How does a binder hold a helical surface where charged side chains lie among hydrophobic ones? Covering the hydrophobic groups is favorable, but any carboxylate buried with them loses water and needs new hydrogen-bond partners. This is the problem that odorant-binding protein 18a, from the ananassae subgroup, poses for a nanobody.

Target sequence: MAVPRHSLVCLSFLLSFTICFAAEDCLKVYNLTSKKVESVPPSTPVSEVPHNIKCYSRCIIDEYFGDDDKIDLKRLENRARDDEKVILADCKQKYDDDSSDRCDYAYKIIQCLYLGRVN

Starting nanobody: QVQLQESGGGLVQAGGSLRLSCAASGTTFSTNAMGWYRQAPGKEREFVATIGFNGNTIYADSVKGRFTISRDNAKNTVYLQMNSLKPEDTAVYYCAVSRIGRDGPYYWGQGTQVTVSS

In silico complex, binder last:
């Protein structure tokens, strides 16, 4: 597992140990390799990221989504430091009104969390 | 890279007020979450307050209601307004950039001393 080489996968590992174990299944579902996912620079504009890579990203963080198909902060908060909770709240607030499809939304959230800032 | 410089510390009587500033340079300030931390002699550095890039705030229970964090993105500066100060607030106060990850906050400033006399 080359988790440290691709920042988005490493973010999943840092926030949830379970997400790292799901990475192989999600790669198979979306016909991807770790190398292909790692080839996307973390700050790449979301419109320029291949859609199947964005759907892969949605797949690996599936357990953190609520019934409204949005990130549910309650599922993340018990793993976060106090200062991290601010970033979680900011990223959710920034994108929860976004009308993008579910894969684009998930990628925007992950990118926001990984960069620790808005893009 | 971010460089942070704290200022505004000093000696103040209990019950008094003090306003700390943290000036940021060398990076895009307005897109980062910023935090204040403090370290009293013989203790570990502890969280005080964080303000996000969207303006959300979180405070440590020990300072809630007395301290207010704010930011001025035009000046690349984050502030900590400290009211109703207690001797227990005596510490070196540090600002840092908050990011997701086990390594914690980054780009720590050098700190500013706050001393609250009884």

Every structure and binding outcome here comes from prediction, with nothing measured. Numbering is sequential along each chain rather than following an antibody scheme. Each trial changes the parent sequence, the best design so far, and residues belong to the binder unless marked as the target's.

## Trial 1: T57I + I100W

T57 in CDR2 grazes target V86, while I100 in CDR3 rests against target L15, E84, I87 and L113. The pair comes out ahead in the prediction and is kept. W100 hydrogen-bonds to the backbone of target S12 and contacts target F13, E84, L88 and L113. Since I57 remains peripheral, the larger ring is the likelier contributor, though neither change is tested alone.

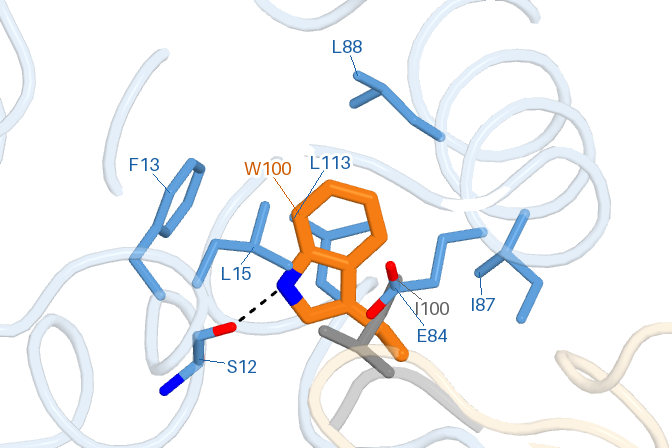
I100W near target S12, F13, L88 and L113, with the old side chain gray, the new one orange and target residues blue. Throughout, dashed lines are the polar contacts of just the one model drawn; the description keeps to bonds found in a majority of the models.

## Trial 2: N32M

N32 in CDR1 has no consistent contact with the target. The prediction is essentially unchanged, and the parent sequence stays. Methionine finds no partner either, which probably explains the indifference.

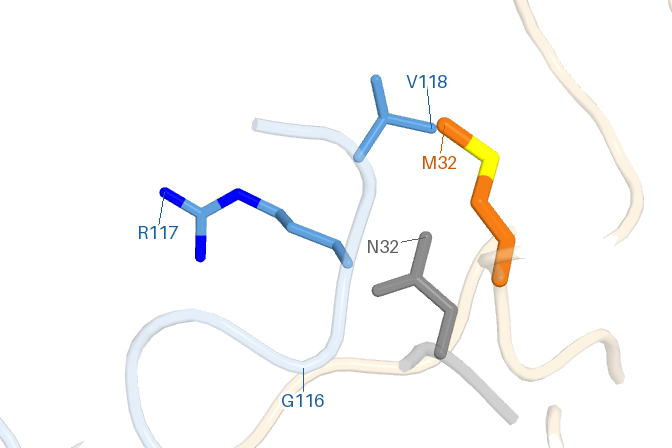
N32M with target G116, R117 and V118.

## Trial 3: G52V + W100S

G52 in CDR2 lightly touches target V86 and D90, and W100 covers the patch around target L88. The result is a large predicted loss, with no reliable binding arrangement. Serine may leave that patch bare, or branched valine may crowd the helix.

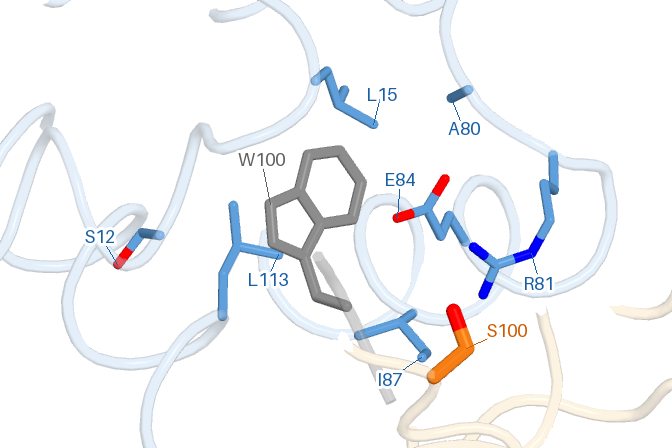
W100S overlaid on the parent pose, near target S12, E84 and L113.

## Trial 4: G101V + G104R

In CDR3, the G101 backbone hydrogen-bonds to target E84, and G104 brushes target R81. This variant falls far behind in the prediction and cannot be placed with confidence. The loop may need glycine's flexibility, or the arginine may be repelled by target R81.

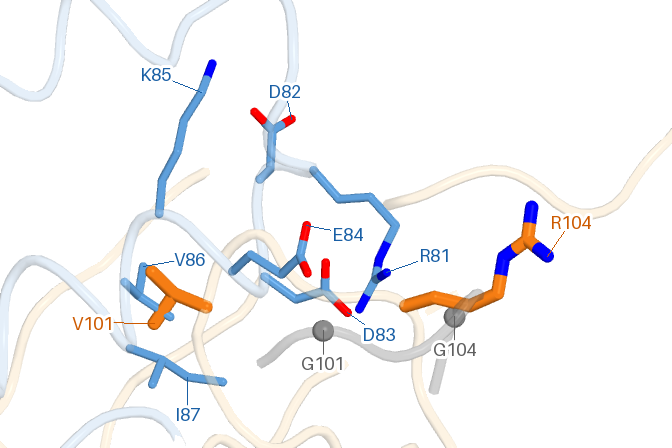
G101V + G104R overlaid on the parent pose, near target R81 and E84.

## Trial 5: T50Y + N54H

In CDR2, T50 sits against target D83 and V86, while N54 hydrogen-bonds to target D90. Together the changes are expected to reduce affinity sharply. No dependable complex emerges; one possibility is that tyrosine is too large for threonine's space.

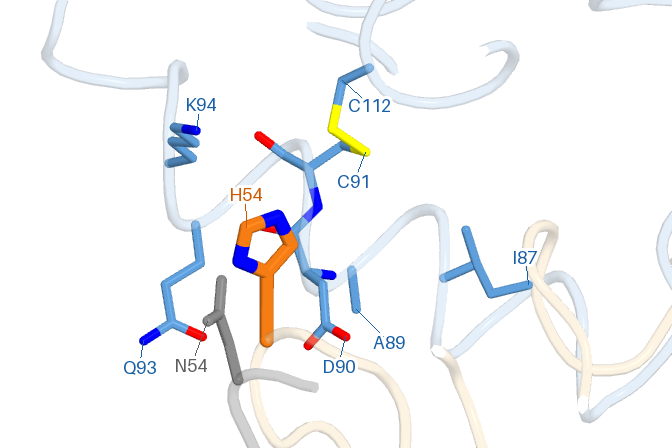
N54H overlaid on the parent pose, near target D90, Q93 and K94.

## Trial 6: G52S

G52 makes only glancing contact with target V86 and D90. Serine gives a predicted gain and joins the parent sequence. It packs against target V86 and hydrogen-bonds to target D90, while binder N56 also gains contact with that valine. A small hydroxyl side chain seems to fill the gap and give the carboxylate a partner.

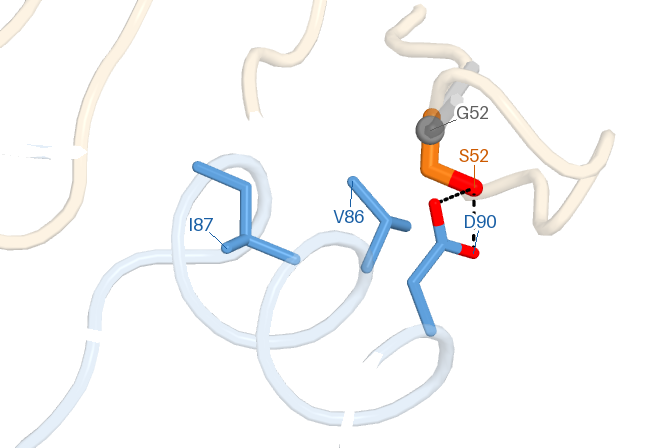
G52S with target V86, I87 and D90.

## Trial 7: G101S + R102K

G101 bonds through its backbone to target E84, and R102 skims target R81 and E84. The pair comes out behind in the prediction. The backbone bond at position 101 switches to target R81, binder R99 loses its own bond to that residue, and K102 touches little. A rearranged loop may be the cost.

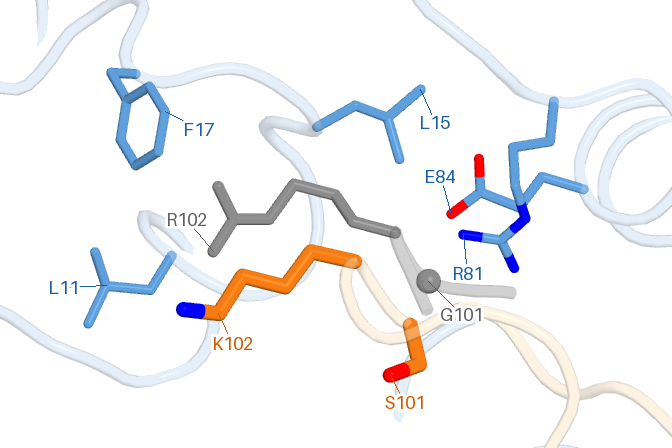
G101S + R102K with target L15, R81 and E84.

## Trial 8: N54L

N54 lies against target D90 and bonds to it through the backbone. The variant comes out level in the prediction and is not kept. Leucine preserves that bond and reaches target Q93 and K94. CDR3 gains bonds to target R117 but loses one to target R81, so the effects may offset each other.

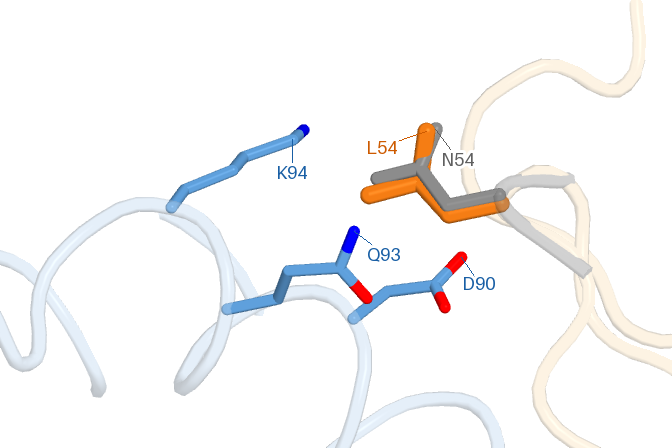
N54L with target D90, Q93 and K94.

## Trial 9: T31I + S98K

T31 in CDR1 hydrogen-bonds to the backbone of target G116, and S98 in CDR3 to target D83. A large predicted loss follows, leaving no trustworthy pose. Both hydroxyls are gone, and lysine, despite its complementary charge, may be too long to fit beside the aspartate.

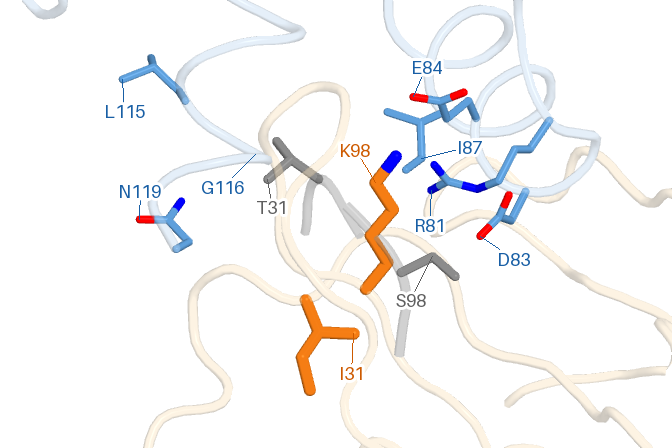
T31I + S98K overlaid on the parent pose, near target D83 and G116.

## Trial 10: F53A

F53 in CDR2 hydrogen-bonds to target D90 through its backbone. Alanine is expected to reduce affinity greatly. The bond survives, and although binder T31 loses its packing against target G116, the contacts do not explain so large an effect. Side-chain bulk here may support the neighboring loops.

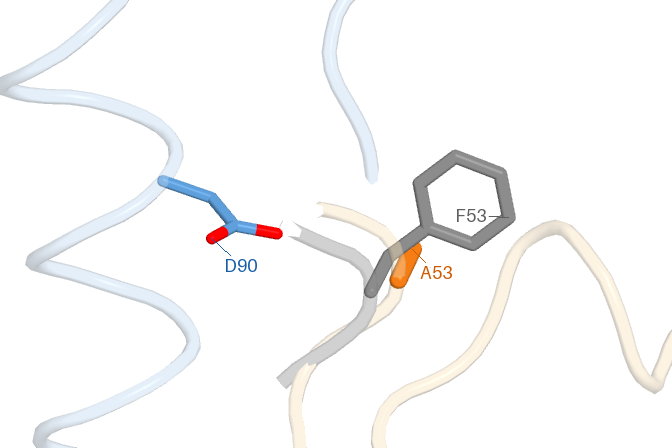
F53A with target D90.

## Trial 11: N54L + Y106D

N54 contacts target D90, whereas Y106 in CDR3 has no lasting target contact. The combination yields a predicted gain, and both changes carry forward. L54 again reaches target Q93 and K94, and binder R102 bonds to the backbone of target R117. Because N54L alone is neutral, Y106D appears to matter, by itself or with the leucine. D106 has no steady contact to explain why.

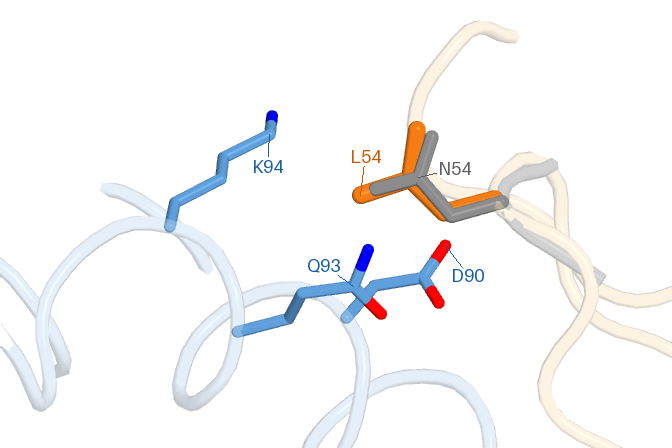
N54L beside target D90, Q93 and K94.

## Trial 12: T50S + S98D

T50 contacts target D83 and V86, and S98 hydrogen-bonds to the same aspartate. The prediction puts this variant far behind, without a convincing complex. Repulsion between D98 and target D83 is a plausible cause, though losing threonine's methyl group may contribute.

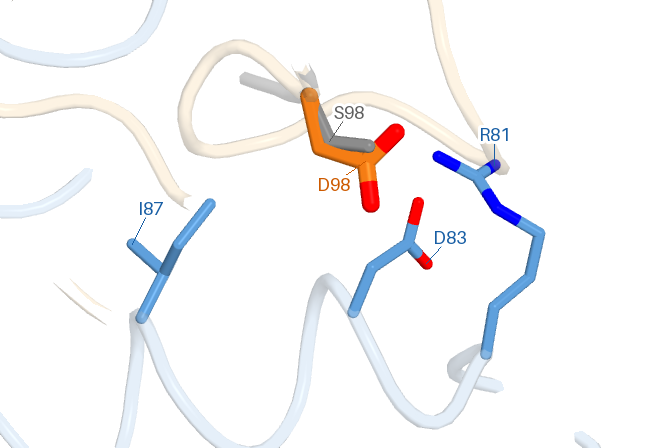
S98D overlaid on the parent pose, near target R81, D83 and I87.

## Trial 13: N56F + W100V

N56 in CDR2 hydrogen-bonds to target D90 and Q93, and W100 engages target S12, E84, L88 and L113. The outcome is a predicted loss. F56 still packs against the helix but makes neither hydrogen bond, while V100 gives up target S12 and L88. Either sacrifice could be responsible.

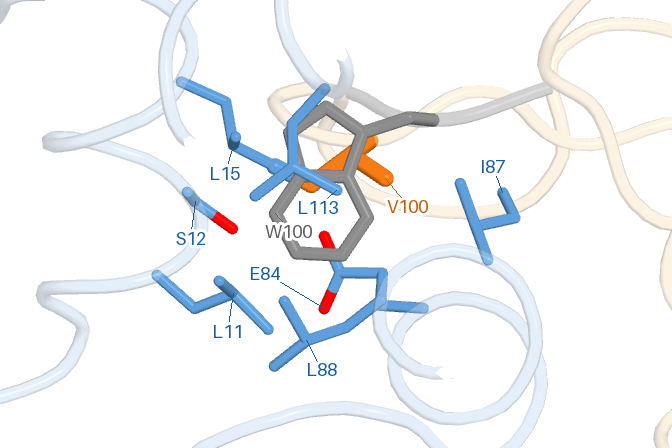
W100V with target S12, I87, L88 and L113.

## Trial 14: F29Y + I51F

F29 in CDR1 leans on target N119, and I51 in CDR2 scarcely reaches target V86. Predicted affinity drops steeply, and the binder's placement becomes uncertain. The larger side chains may disturb packing beneath the loops, but there are no reliable contacts to confirm this.

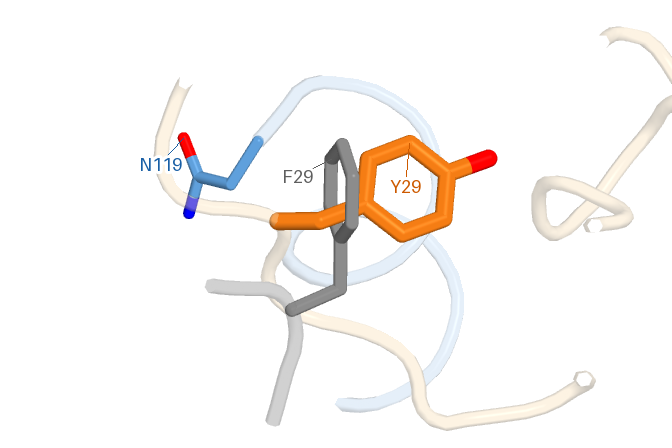
F29Y overlaid on the parent pose, near target N119.

## Trial 15: T31I + G101P

T31 bonds to the backbone of target G116, and the G101 backbone to target E84. The pair produces a large predicted loss. The binder shifts: I31 disengages, and binder Y37 and T50 lose contacts with target D83. P101 packs against target E84, I87 and L113 and bonds to target R81, but proline has no backbone NH to offer the glutamate, which may contribute to the shift.

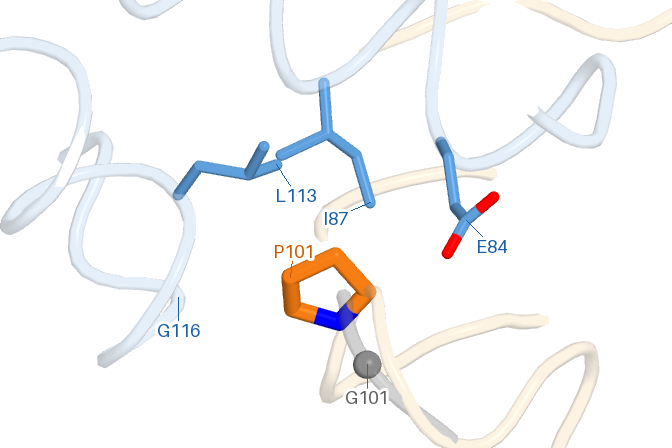
G101P with the parent binder overlaid on the new pose, near target E84, I87 and L113.

## Trial 16: I58R

I58 in CDR2 lies across target D82, K85 and V86. Arginine comes out far behind in the prediction, with no credible pose. Despite the nearby acid, this spot seems to favor compact hydrophobic packing, and target K85 may repel the added charge.

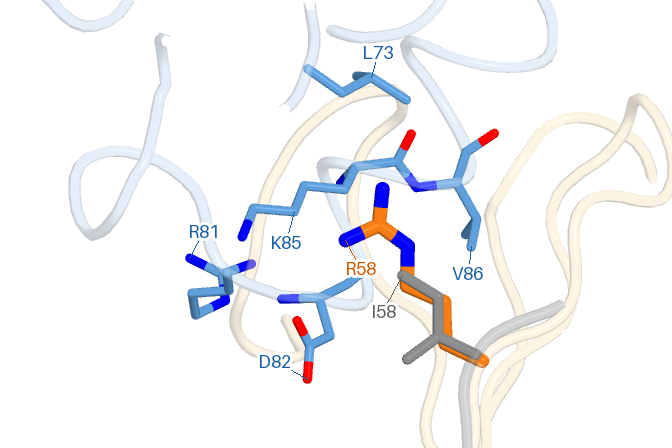
I58R overlaid on the parent pose, near target D82, K85 and V86.

## Trial 17: F53L + L54Y

Both residues bond to target D90 through their backbones, and L54 also contacts target Q93 and K94. Predicted affinity holds about steady, so the parent sequence stays. Both bonds persist, although contact with target K94 is lost. Leucine at position 53 may supply bulk that alanine lacks.

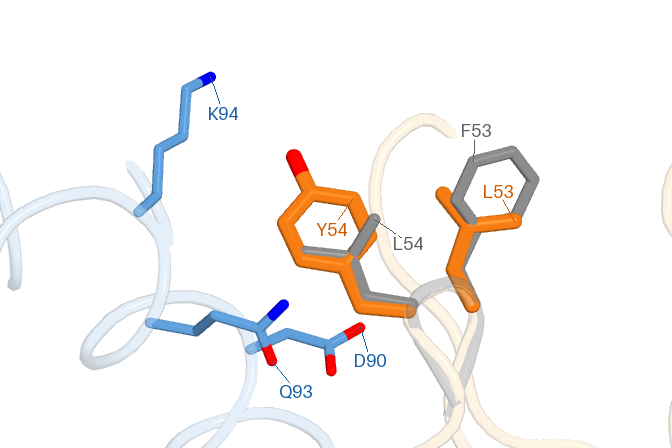
F53L + L54Y with target D90, Q93 and K94.

## Trial 18: L54K

L54 rests on target D90, Q93 and K94. The prediction is roughly a tie, and leucine is retained. Lysine keeps the backbone bond and trades target K94 for target V118, suggesting that the backbone matters more here than the side chain.

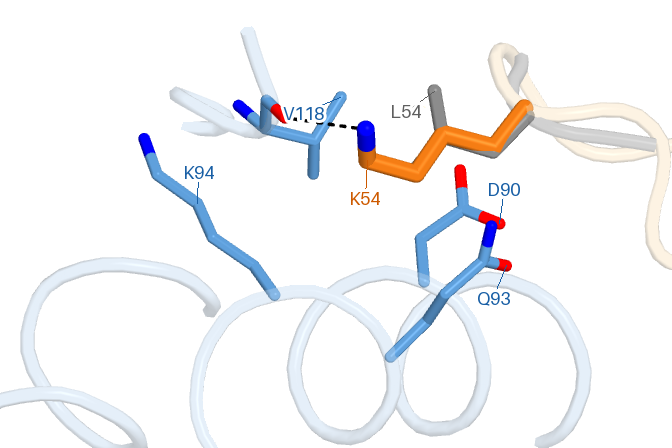
L54K with target D90, Q93, K94 and V118.

## Trial 19: N56Y

N56 touches target V86 and A89 and hydrogen-bonds to target D90 and Q93. Tyrosine is expected to reduce affinity. It keeps the packing and a bond to target Q93 but loses the bond to target D90. As with phenylalanine, covering this carboxylate seems a poor substitute for bonding to it.

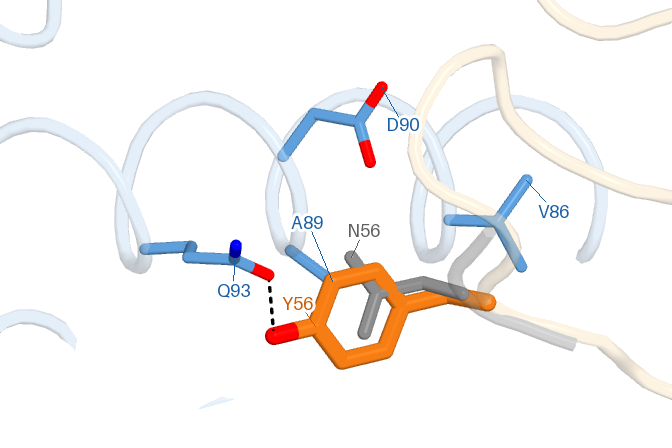
N56Y with target V86, A89, D90 and Q93.

## What the predictions favor

The best design carries G52S + N54L + T57I + I100W + Y106D. It comes out far ahead of the start in the prediction, with a confidently modelled interface.

Final sequence: QVQLQESGGGLVQAGGSLRLSCAASGTTFSTNAMGWYRQAPGKEREFVATISFLGNIIYADSVKGRFTISRDNAKNTVYLQMNSLKPEDTAVYYCAVSRWGRDGPDYWGQGTQVTVSS

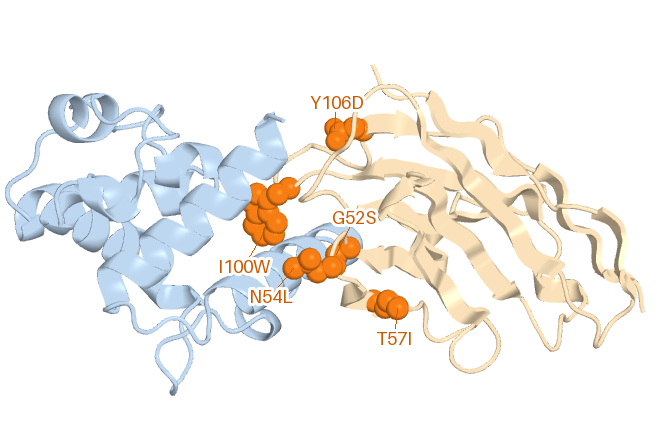
The final complex, with the target pale blue, the binder pale orange and side chains that differ from the start as orange spheres.

The predictions favor compact, neutral hydrogen-bond donors at the target's acids: S52 and N56 for target D90, and S98, joined by framework Y37, for target D83. Backbone bonds from positions 53 and 54 to target D90, and from G101 to target E84, extend this network.

Around it, they favor fitted packing, with W100 against target L88 and L113, and T50 and I58 against target V86. Position 53 appears to need hydrophobic bulk, whereas position 54 accepts varied side chains.

The clearest things to avoid are alanine at 53, an aromatic ring at 56 and arginine at 58. Paired changes also argue, less directly, against shrinking W100, putting either charge at 98, or replacing T31, T50 or G101.